Fitting a nanobody to an acidic site on a PqqD family protein

A surface rich in carboxylates is costly to cover, because each buried acid gives up water and needs another partner in its place. The site considered here, on a PqqD family protein from Sphingobacterium, posed that problem, with glutamates and aspartates interspersed among aromatic, aliphatic and neutral polar side chains.

The target sequence was: MRLRKDLEVRQVGEDYVIIEPDQGMMDFSKVYTLNETAAWLWNSLKNTDFTVDDVVKLLMEEYELSDNDHKTVEADAENLIAIFKKNNLLAED

The starting nanobody was: QVQLVESGGGPVEAGGSLRLSCAASGRTSRFFAMAWFRQAPGKEREFLSVLFFDISVTSIADSVKGRFTMSRDPAKITVYLQMNGLKPEDTAVYYCAASRSRRRRDSKTGEGYDDWGQGTQVTVSS

Co-folded model of the target and the binder:
């Protein structure tokens, strides 16, 4: 799966947001707030073809997690991807 | 300025239980992680547990796994350390620490944390 190339994460104060473009302008009615981890993942996965397992590997390494945490991290990764799909943040194939 | 305040410490008999709390106060704060550490007299500070606010993982040190559990209040910036089966070796000052942002540092050392509480004494009698 791939992230949409036409989107970027912007930092507004302490928040991270994605604003849907509309004909070269920002559509402020379509703002998606990301937590710091999701913003970091967006930038790490941008321009890549990735899987759920790639997200899990990034989280496990970055947070220095053990194999005991793998099921929880996998569930978190799947939930994040589901949120990205729901909000049309993934590129279509 | 953020202040972390630990509570719930005190004397307890071996085999007993305590629940420690750490509440954040001061300016509106967004934390990346909160952790529990302890330090016994003459020993180095020991990592116990860390909770990350952006993911569901709560990591716990092997030395206390099965006896200690870290959790949080979903409604406020408060974390807990439930301690069961306490032993005299658990006697220490227990510290809460917080990190305000994601960092590329070992979360199990003290170096990655921006804020520290003053500590709460736990004394386990035999």
């Amino acid at each position: 799966m791939r992230l949409r190339k036409d989107l970027e994460v912007r930092q507004v104060g302490e928040d991270y947001v994605i604003i849907e473009p509309d004909q070269g302008m920002m559509d402020f009615s379509k703002v998606y707030t990301l937590n710091e981890t999701a913003a970091w993942l967006w930038n790490s996965l941008k321009n890549t073809d990735f899987t759920v397992d790639d997200v899990v590997k990034l989280l496990m390494e970055e947070y220095e997690l053990s194999d005991n945490d793998h099921k929880t991290v996998e569930a978190d990764a799947e939930n994040l991807i589901a949120i990205f799909k729901k909000n049309n943040l993934l590129a279509e194939d | 300025q953020v202040q972390l305040v630990e509570s719930g410490g005190g004397p307890v008999e071996a085999g007993g239980s305590l629940r420690l709390s750490c509440a954040a106060s001061g300016r509106t704060s967004r934390f990346f992680a909160m952790a529990w550490f302890r330090q016994a007299p003459g020993k180095e500070r020991e990592f116990l547990s860390v909770l990350f606010f952006d993911i569901s993982v709560t990591s716990i040190a092997d030395s206390v796994k099965g006896r200690f559990t870290m959790s949080r209040d979903p409604a406020k910036i408060t974390v807990y350390l439930q301690m069961n089966g306490l032993k005299p070796e658990d006697t220490a000052v227990y510290y809460c620490a917080a990190s305000r942002s994601r960092r590329r540092r070992d979360s199990k050392t003290g170096e990655g944390y921006d804020d520290w509480g003053q500590g709460t004494q736990v004394t386990v009698s035999s």

All structures and effects on binding described here came from computation, not experiment. Residues are numbered sequentially along each chain, without an antibody numbering scheme. Every mutation was in the nanobody, and each design was compared with the best so far, called the working design.

Per the model, D54->P + S56->N + S101->Y + R103->S probably lowered affinity sharply. In the starting nanobody's CDR2 loop, D54 hydrogen-bonded to the backbone of target E36 and T37 and to the T37 hydroxyl, while S56 bonded to target D76. Proline cannot reproduce the bonds of a carboxylate, but the variant could not be placed reliably, so the cause remained uncertain.

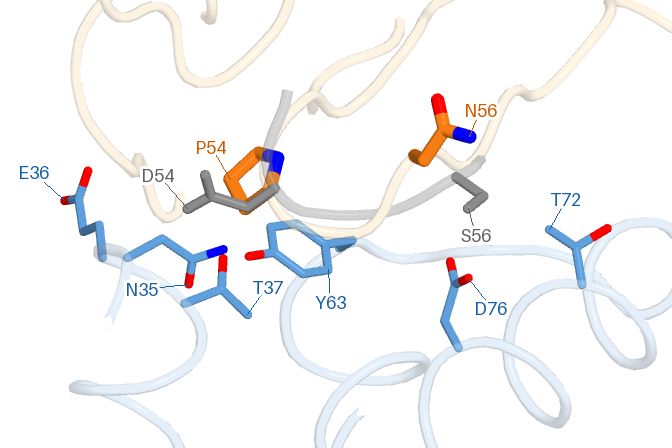
D54->P + S56->N near target N35, E36, T37 and D76, with old side chains gray, new ones orange and target residues blue. Here and below, any dashes link polar atoms that lie close in one sampled model; a bond that most other predictions lack is treated as absent in the text.

The D54->S + V57->Q + S101->K + R103->Y variant was predicted to bind much worse. It too lacked a dependable structure. Besides removing the acid at 54, it put a longer, polar side chain where V57 had rested against target L65, D69 and T72. Adding a lysine at 101, near target E36, evidently did not rescue the combination.

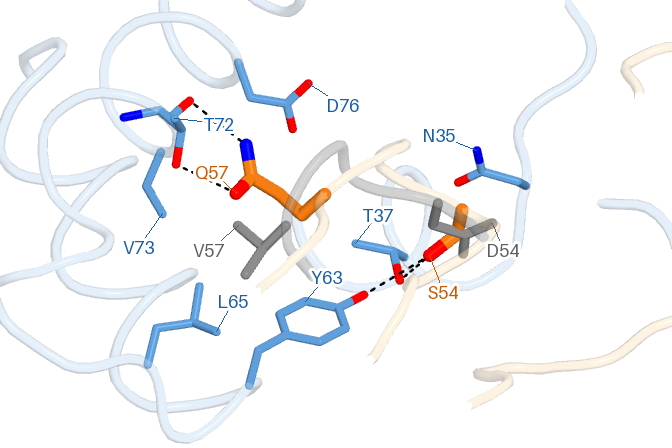
V57->Q + D54->S near target N35, T37, L65 and T72.

The binder with F32->L + D54->E + S107->F + K108->R was expected to bind more avidly than the starting nanobody, and became the working design. E54 preserved the aspartate's hydrogen bonds to target E36 and T37. These residues begin a helix, where exposed backbone NH groups typically welcome a carboxylate. In CDR1, L32 made less contact with target Y63 than phenylalanine had. In CDR3, F107 now grazed that tyrosine, and R108 lost the lysine's faint contact with target E64. Glutamate's longer reach may have helped, but the contacts did not clearly explain the gain.

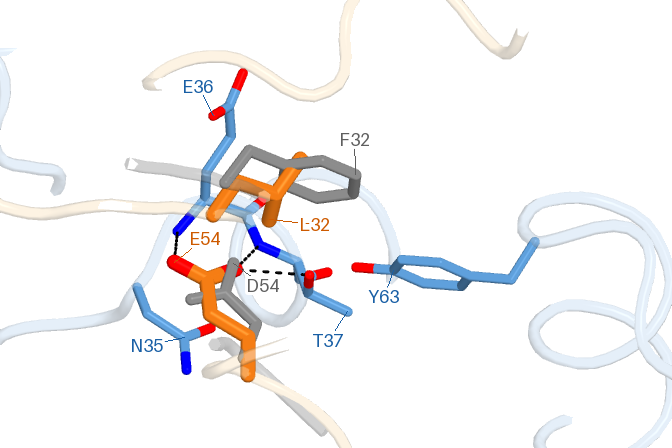
D54->E + F32->L beside target N35, E36, T37 and Y63.

For the L32->I + F52->I + S101->L + R105->T variant, the computed strength of binding shrank greatly. In the working design, F52 lay against target Y63, S101 hydrogen-bonded to target E36, and R105 formed a salt bridge with target E62. The ring, hydroxyl and charge responsible were removed together, and no credible complex emerged to show which mattered.

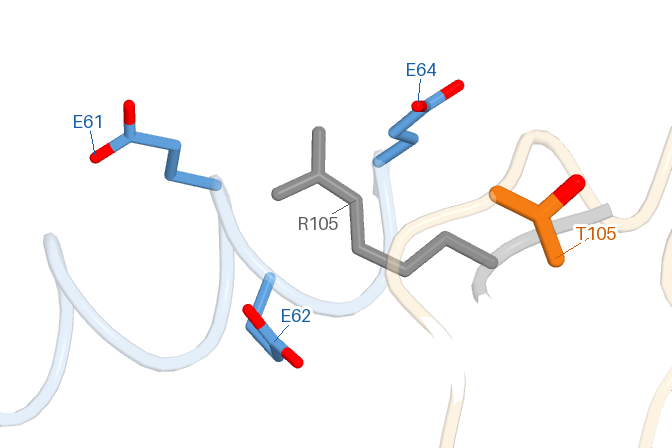
R105->T beside target E61, E62 and E64.

According to the model, E54->Y + R102->Y + R103->N + R105->H probably cut affinity severely. R102 had lain against target E36 and W40 and, like R105, paired with target E62. Arginine suits such a patch because it offers both a flat surface to a ring and a positive charge to an acid. The variant's position was unresolved, but losing these arginines along with the acid at 54 was a plausible cause.

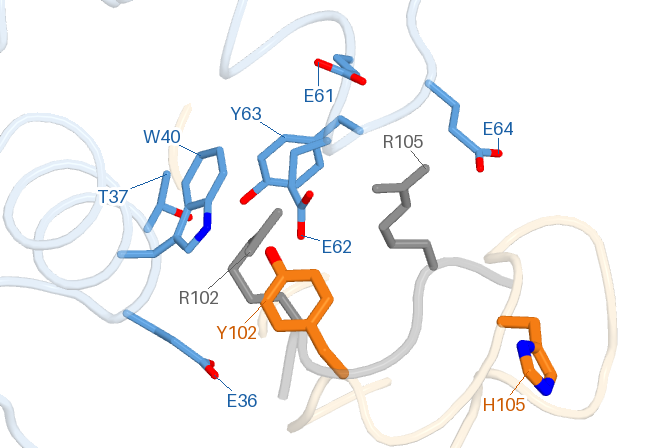
R102->Y + R105->H laid onto the working design's pose, near target E36, W40 and E62.

The L32->F + E54->D + V57->I + R104->G variant bound far worse in the prediction. F32 regained its packing against target Y63, D54 kept the helix contacts, and position 104 stayed clear of the target. I57 exchanged contact with target D69 for V73, while the neighboring binder residue S56 lost its hydrogen bonds to target D76. The extra bulk at 57 may have displaced the loop, although that mutation was not tested alone.

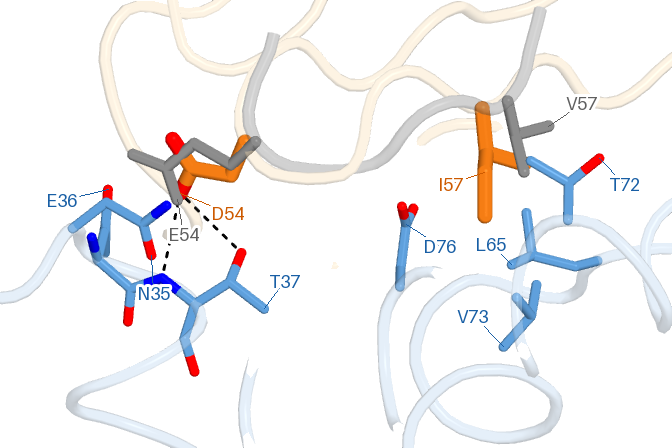
E54->D + V57->I among target E36, T37, L65, V73 and D76.

With I55->V + S56->Y + R103->V, the binder was expected to bind much less avidly than the working design. Valine shortened a side chain that had leaned on target Y63, and tyrosine put a large ring where a small serine had bonded to target D76. Crowding was a reasonable suspicion, with no trustworthy structure to confirm it.

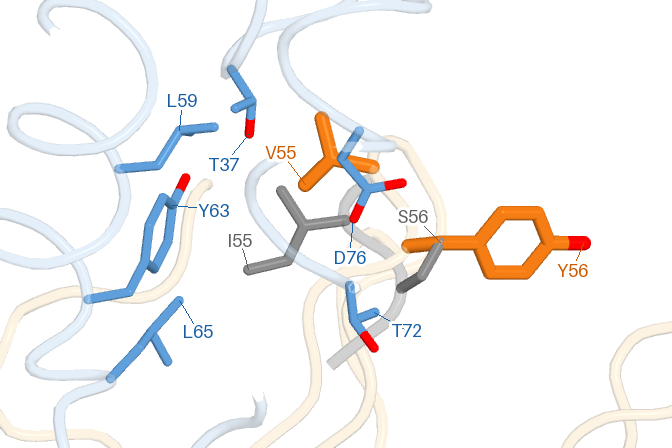
I55->V + S56->Y near target Y63, L65, T72 and D76.

For E54->L + S56->D + R102->I, predicted binding strength fell steeply. The model settled on no arrangement, but the earlier contacts suggested several difficulties. Leucine's side chain could not accept hydrogen bonds from the target helix, aspartate would bring a like charge up to target D76, and isoleucine could not form a salt bridge with target E62.

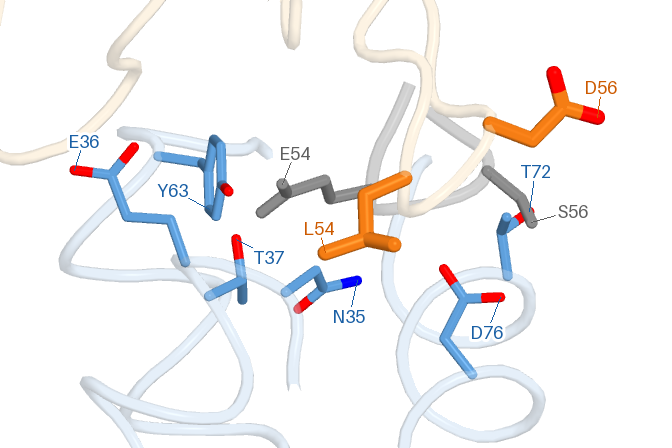
E54->L + S56->D laid onto the working design's pose, near target E36, T37 and D76.

The model indicated that V57->T + D106->R probably boosted affinity, and both mutations were carried forward. Threonine has nearly the shape of valine, with a hydroxyl in place of a methyl group. T57 still nestled against target L65 and D69, and it added hydrogen bonds to the target's T72, D76 and V73 backbone. R106 only brushed target E64, although replacing an acid with a base may have helped near so negative a surface, and the backbone of binder F107 gained a bond to that glutamate. The contacts pointed toward T57, but the two contributions were not separated.

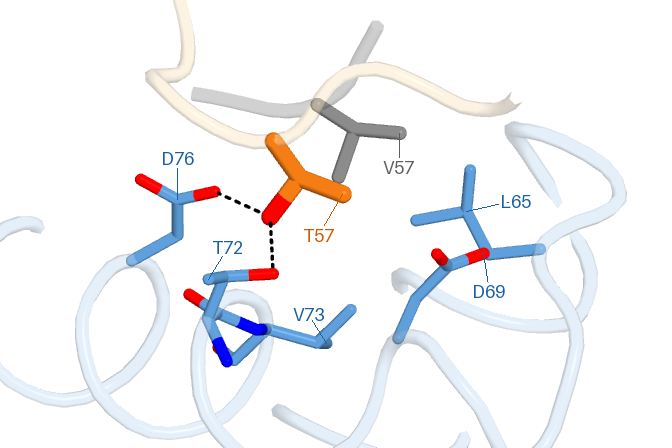
V57->T among target L65, D69, T72, V73 and D76.

The S56->P + R102->N + R108->Q variant was computed to bind much worse. P56 still touched target D76 but, having neither a hydroxyl nor a backbone NH, no longer hydrogen-bonded to it. The short, neutral N102 gave up the salt bridge to target E62 and the packing against W40, while position 108 remained peripheral. New bonds elsewhere, to target N68 and D69, apparently did not compensate.

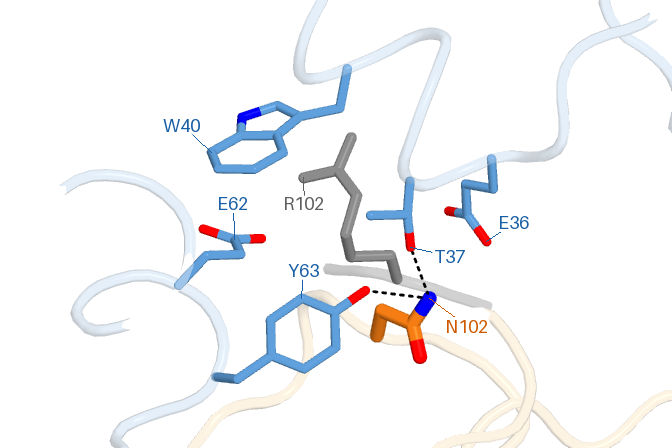
R102->N near target E36, W40, E62 and Y63.

The binder with R30->Q + I55->E was predicted to bind far less avidly than the working design. R30 had bonded to the backbone of target E14, and I55 had packed against target Y63 and D76. No reliable geometry was obtained, but a glutamate at 55 would presumably have had to shed water beside another acid.

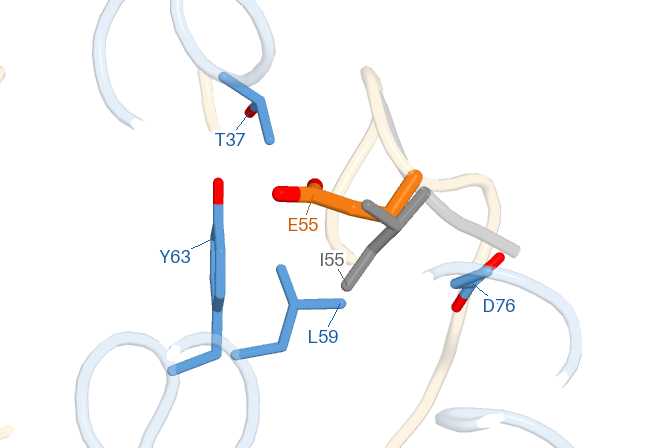
I55->E laid onto the working design's pose, near target T37, L59, Y63 and D76.

For the T57->F + R106->N variant, modelled binding strength dropped sharply. F57 found nonpolar contact with target L65, D69 and T72 but made none of threonine's hydrogen bonds. N106 lost touch with target E64, and the backbone bond from binder F107 to that residue disappeared. Packing alone seemed a poor substitute for these polar contacts.

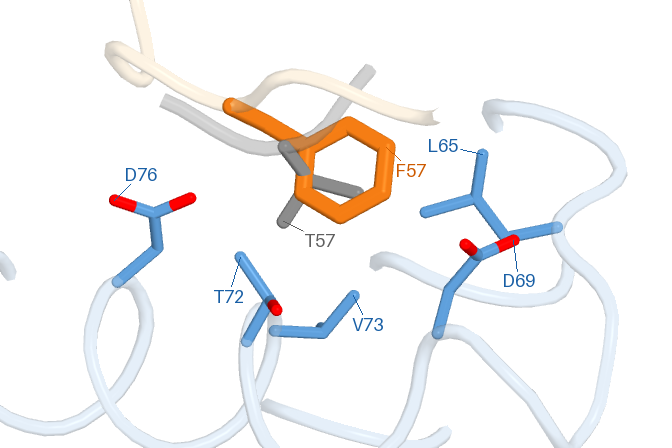
T57->F among target L65, D69, T72, V73 and D76.

Per the model, E54->S + I55->L + S101->D + R102->K probably lowered affinity, though less drastically. S54 bonded to the side chain of target T37 but no longer to the helix backbone, and D101 made no lasting contact with the like-charged target E36. L55 kept isoleucine's packing partners, and K102 kept target W40 and E62 while losing E36. This partial preservation may have limited the damage.

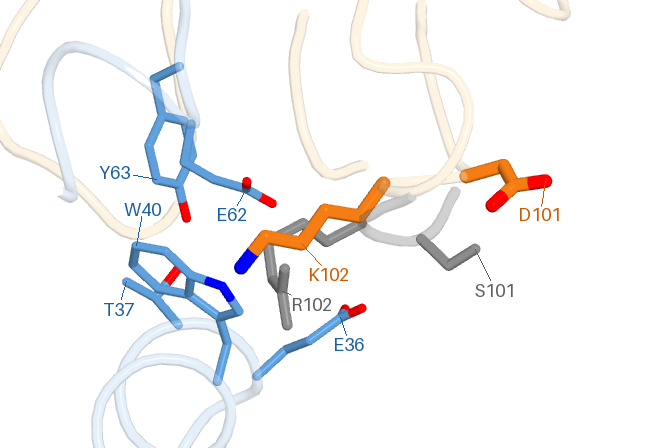
R102->K + S101->D near target E36, W40 and E62.

The E54->R + R103->I + R105->L + R106->D variant was predicted to bind far worse. Its placement was uncertain. Although the target was acidic, position 54 faced backbone hydrogen-bond donors, which arginine's side chain is ill suited to satisfy. The replaced CDR3 arginines had at most skimmed target E64, but their loss may have weakened longer-range attraction.

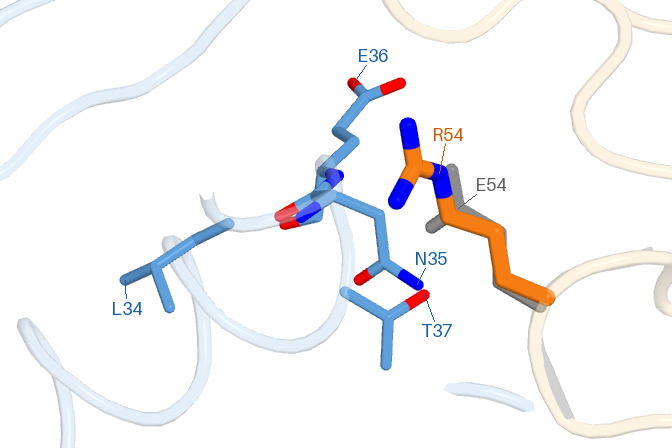
E54->R laid onto the working design's pose, beside target L34, N35, E36 and T37.

The binder carrying T57->N + S59->L was expected to bind much less avidly than the working design. N57 still hydrogen-bonded to target D76, but no longer to T72 or V73. L59 packed against target E64 and L65, where serine had made only glancing contact with L65 and D69. Polarity at 57 thus seemed insufficient without threonine's compact, branched shape, although the leucine may have shared the blame.

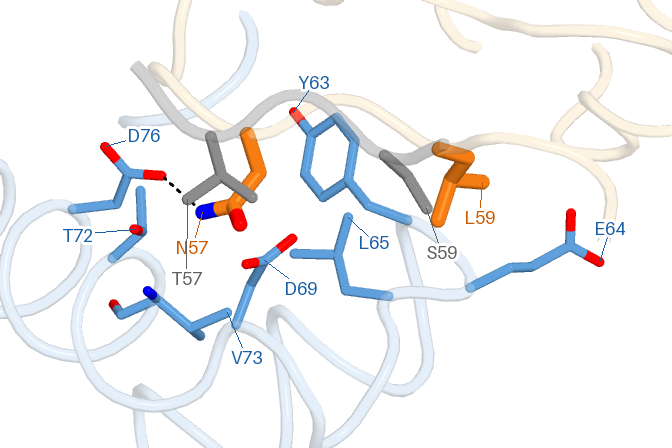
T57->N + S59->L near target E64, L65, T72, V73 and D76.

For F31->I + L32->F + F53->Y, the predicted strength of binding grew, and this variant became the working design. F32 restored ring packing against target Y63, which binder R102 now contacted too. Binder R30 gained a salt bridge to target E14, and R108 a bond to the backbone of target E64. Positions 31 and 53 had no persistent contact before or after, so any effect of theirs was presumably indirect. Because F32 had also been removed in an improved design and restored in a poorer one, its own value remained unsettled.

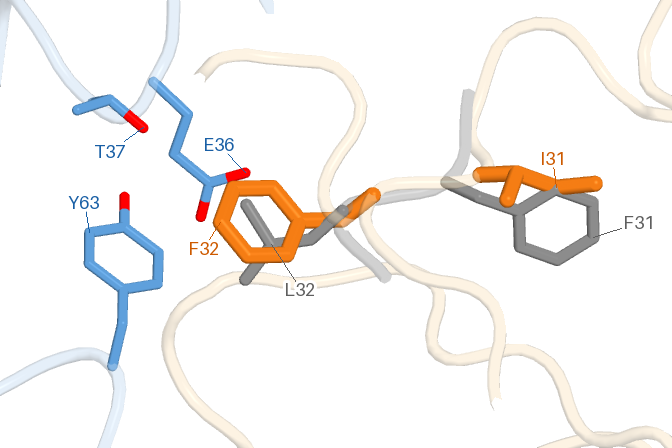
L32->F + F31->I shown with target E36, T37 and Y63.

By the model's estimate, T57->L + T58->S + R102->K probably reduced affinity greatly. L57 packed against target L65, T72, V73 and D76 and kept a backbone bond to D76, but the bonds to T72 and V73 vanished, as did the side-chain bond to D76. S58 only grazed target D69, as before, and K102 preserved arginine's contacts. The missing hydroxyl at 57 was therefore the likeliest cause.

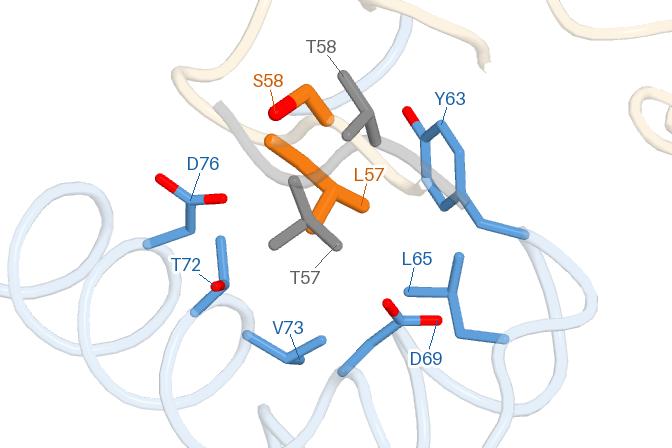
T57->L + T58->S near target L65, D69, T72, V73 and D76.

The best design overall carried F31->I + F53->Y + D54->E + V57->T + D106->R + S107->F + K108->R relative to the start. It was predicted to bind far better than the starting nanobody, through a confidently modelled interface.

Its sequence was: QVQLVESGGGPVEAGGSLRLSCAASGRTSRIFAMAWFRQAPGKEREFLSVLFYEISTTSIADSVKGRFTMSRDPAKITVYLQMNGLKPEDTAVYYCAASRSRRRRRFRTGEGYDDWGQGTQVTVSS

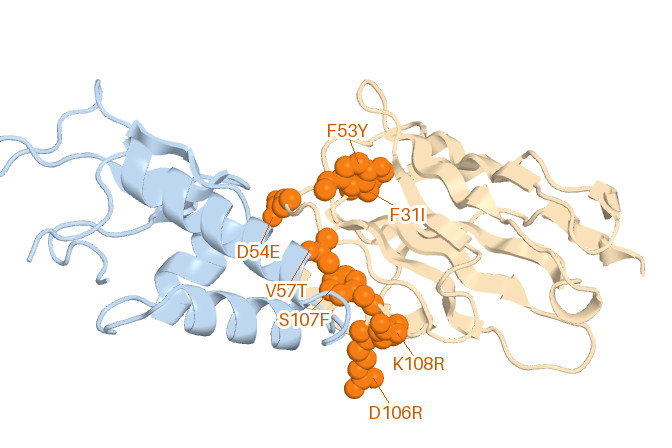
The final complex, with the target pale blue, the nanobody pale orange and side chains that differ from the start as orange spheres.

The predictions favored a closely fitted CDR2. That meant a carboxylate at 54 for the helix backbone at target E36 and T37, an aliphatic side chain at 55 against target Y63, a small hydrogen-bond donor at 56 for target D76, and threonine at 57 to combine packing on target L65 with bonds to T72, V73 and D76. Around this core, the best design set aromatic rings at 32 and 52 against target Y63 and a long cation at 102 against target W40 and E62. Its arginines at 30 and 105 paired with target E14 and E62, respectively.

The predictions disfavored designs that removed the acid at 54, enlarged 56 or 57, put proline at 56, placed acids at 55 or 56, or made 102 neutral, although each of these lessons came from combined mutations. Positive charge appeared to suit the target's flanking glutamates, while the center of the site called for side chains matched in size and hydrogen bonding to their immediate partners.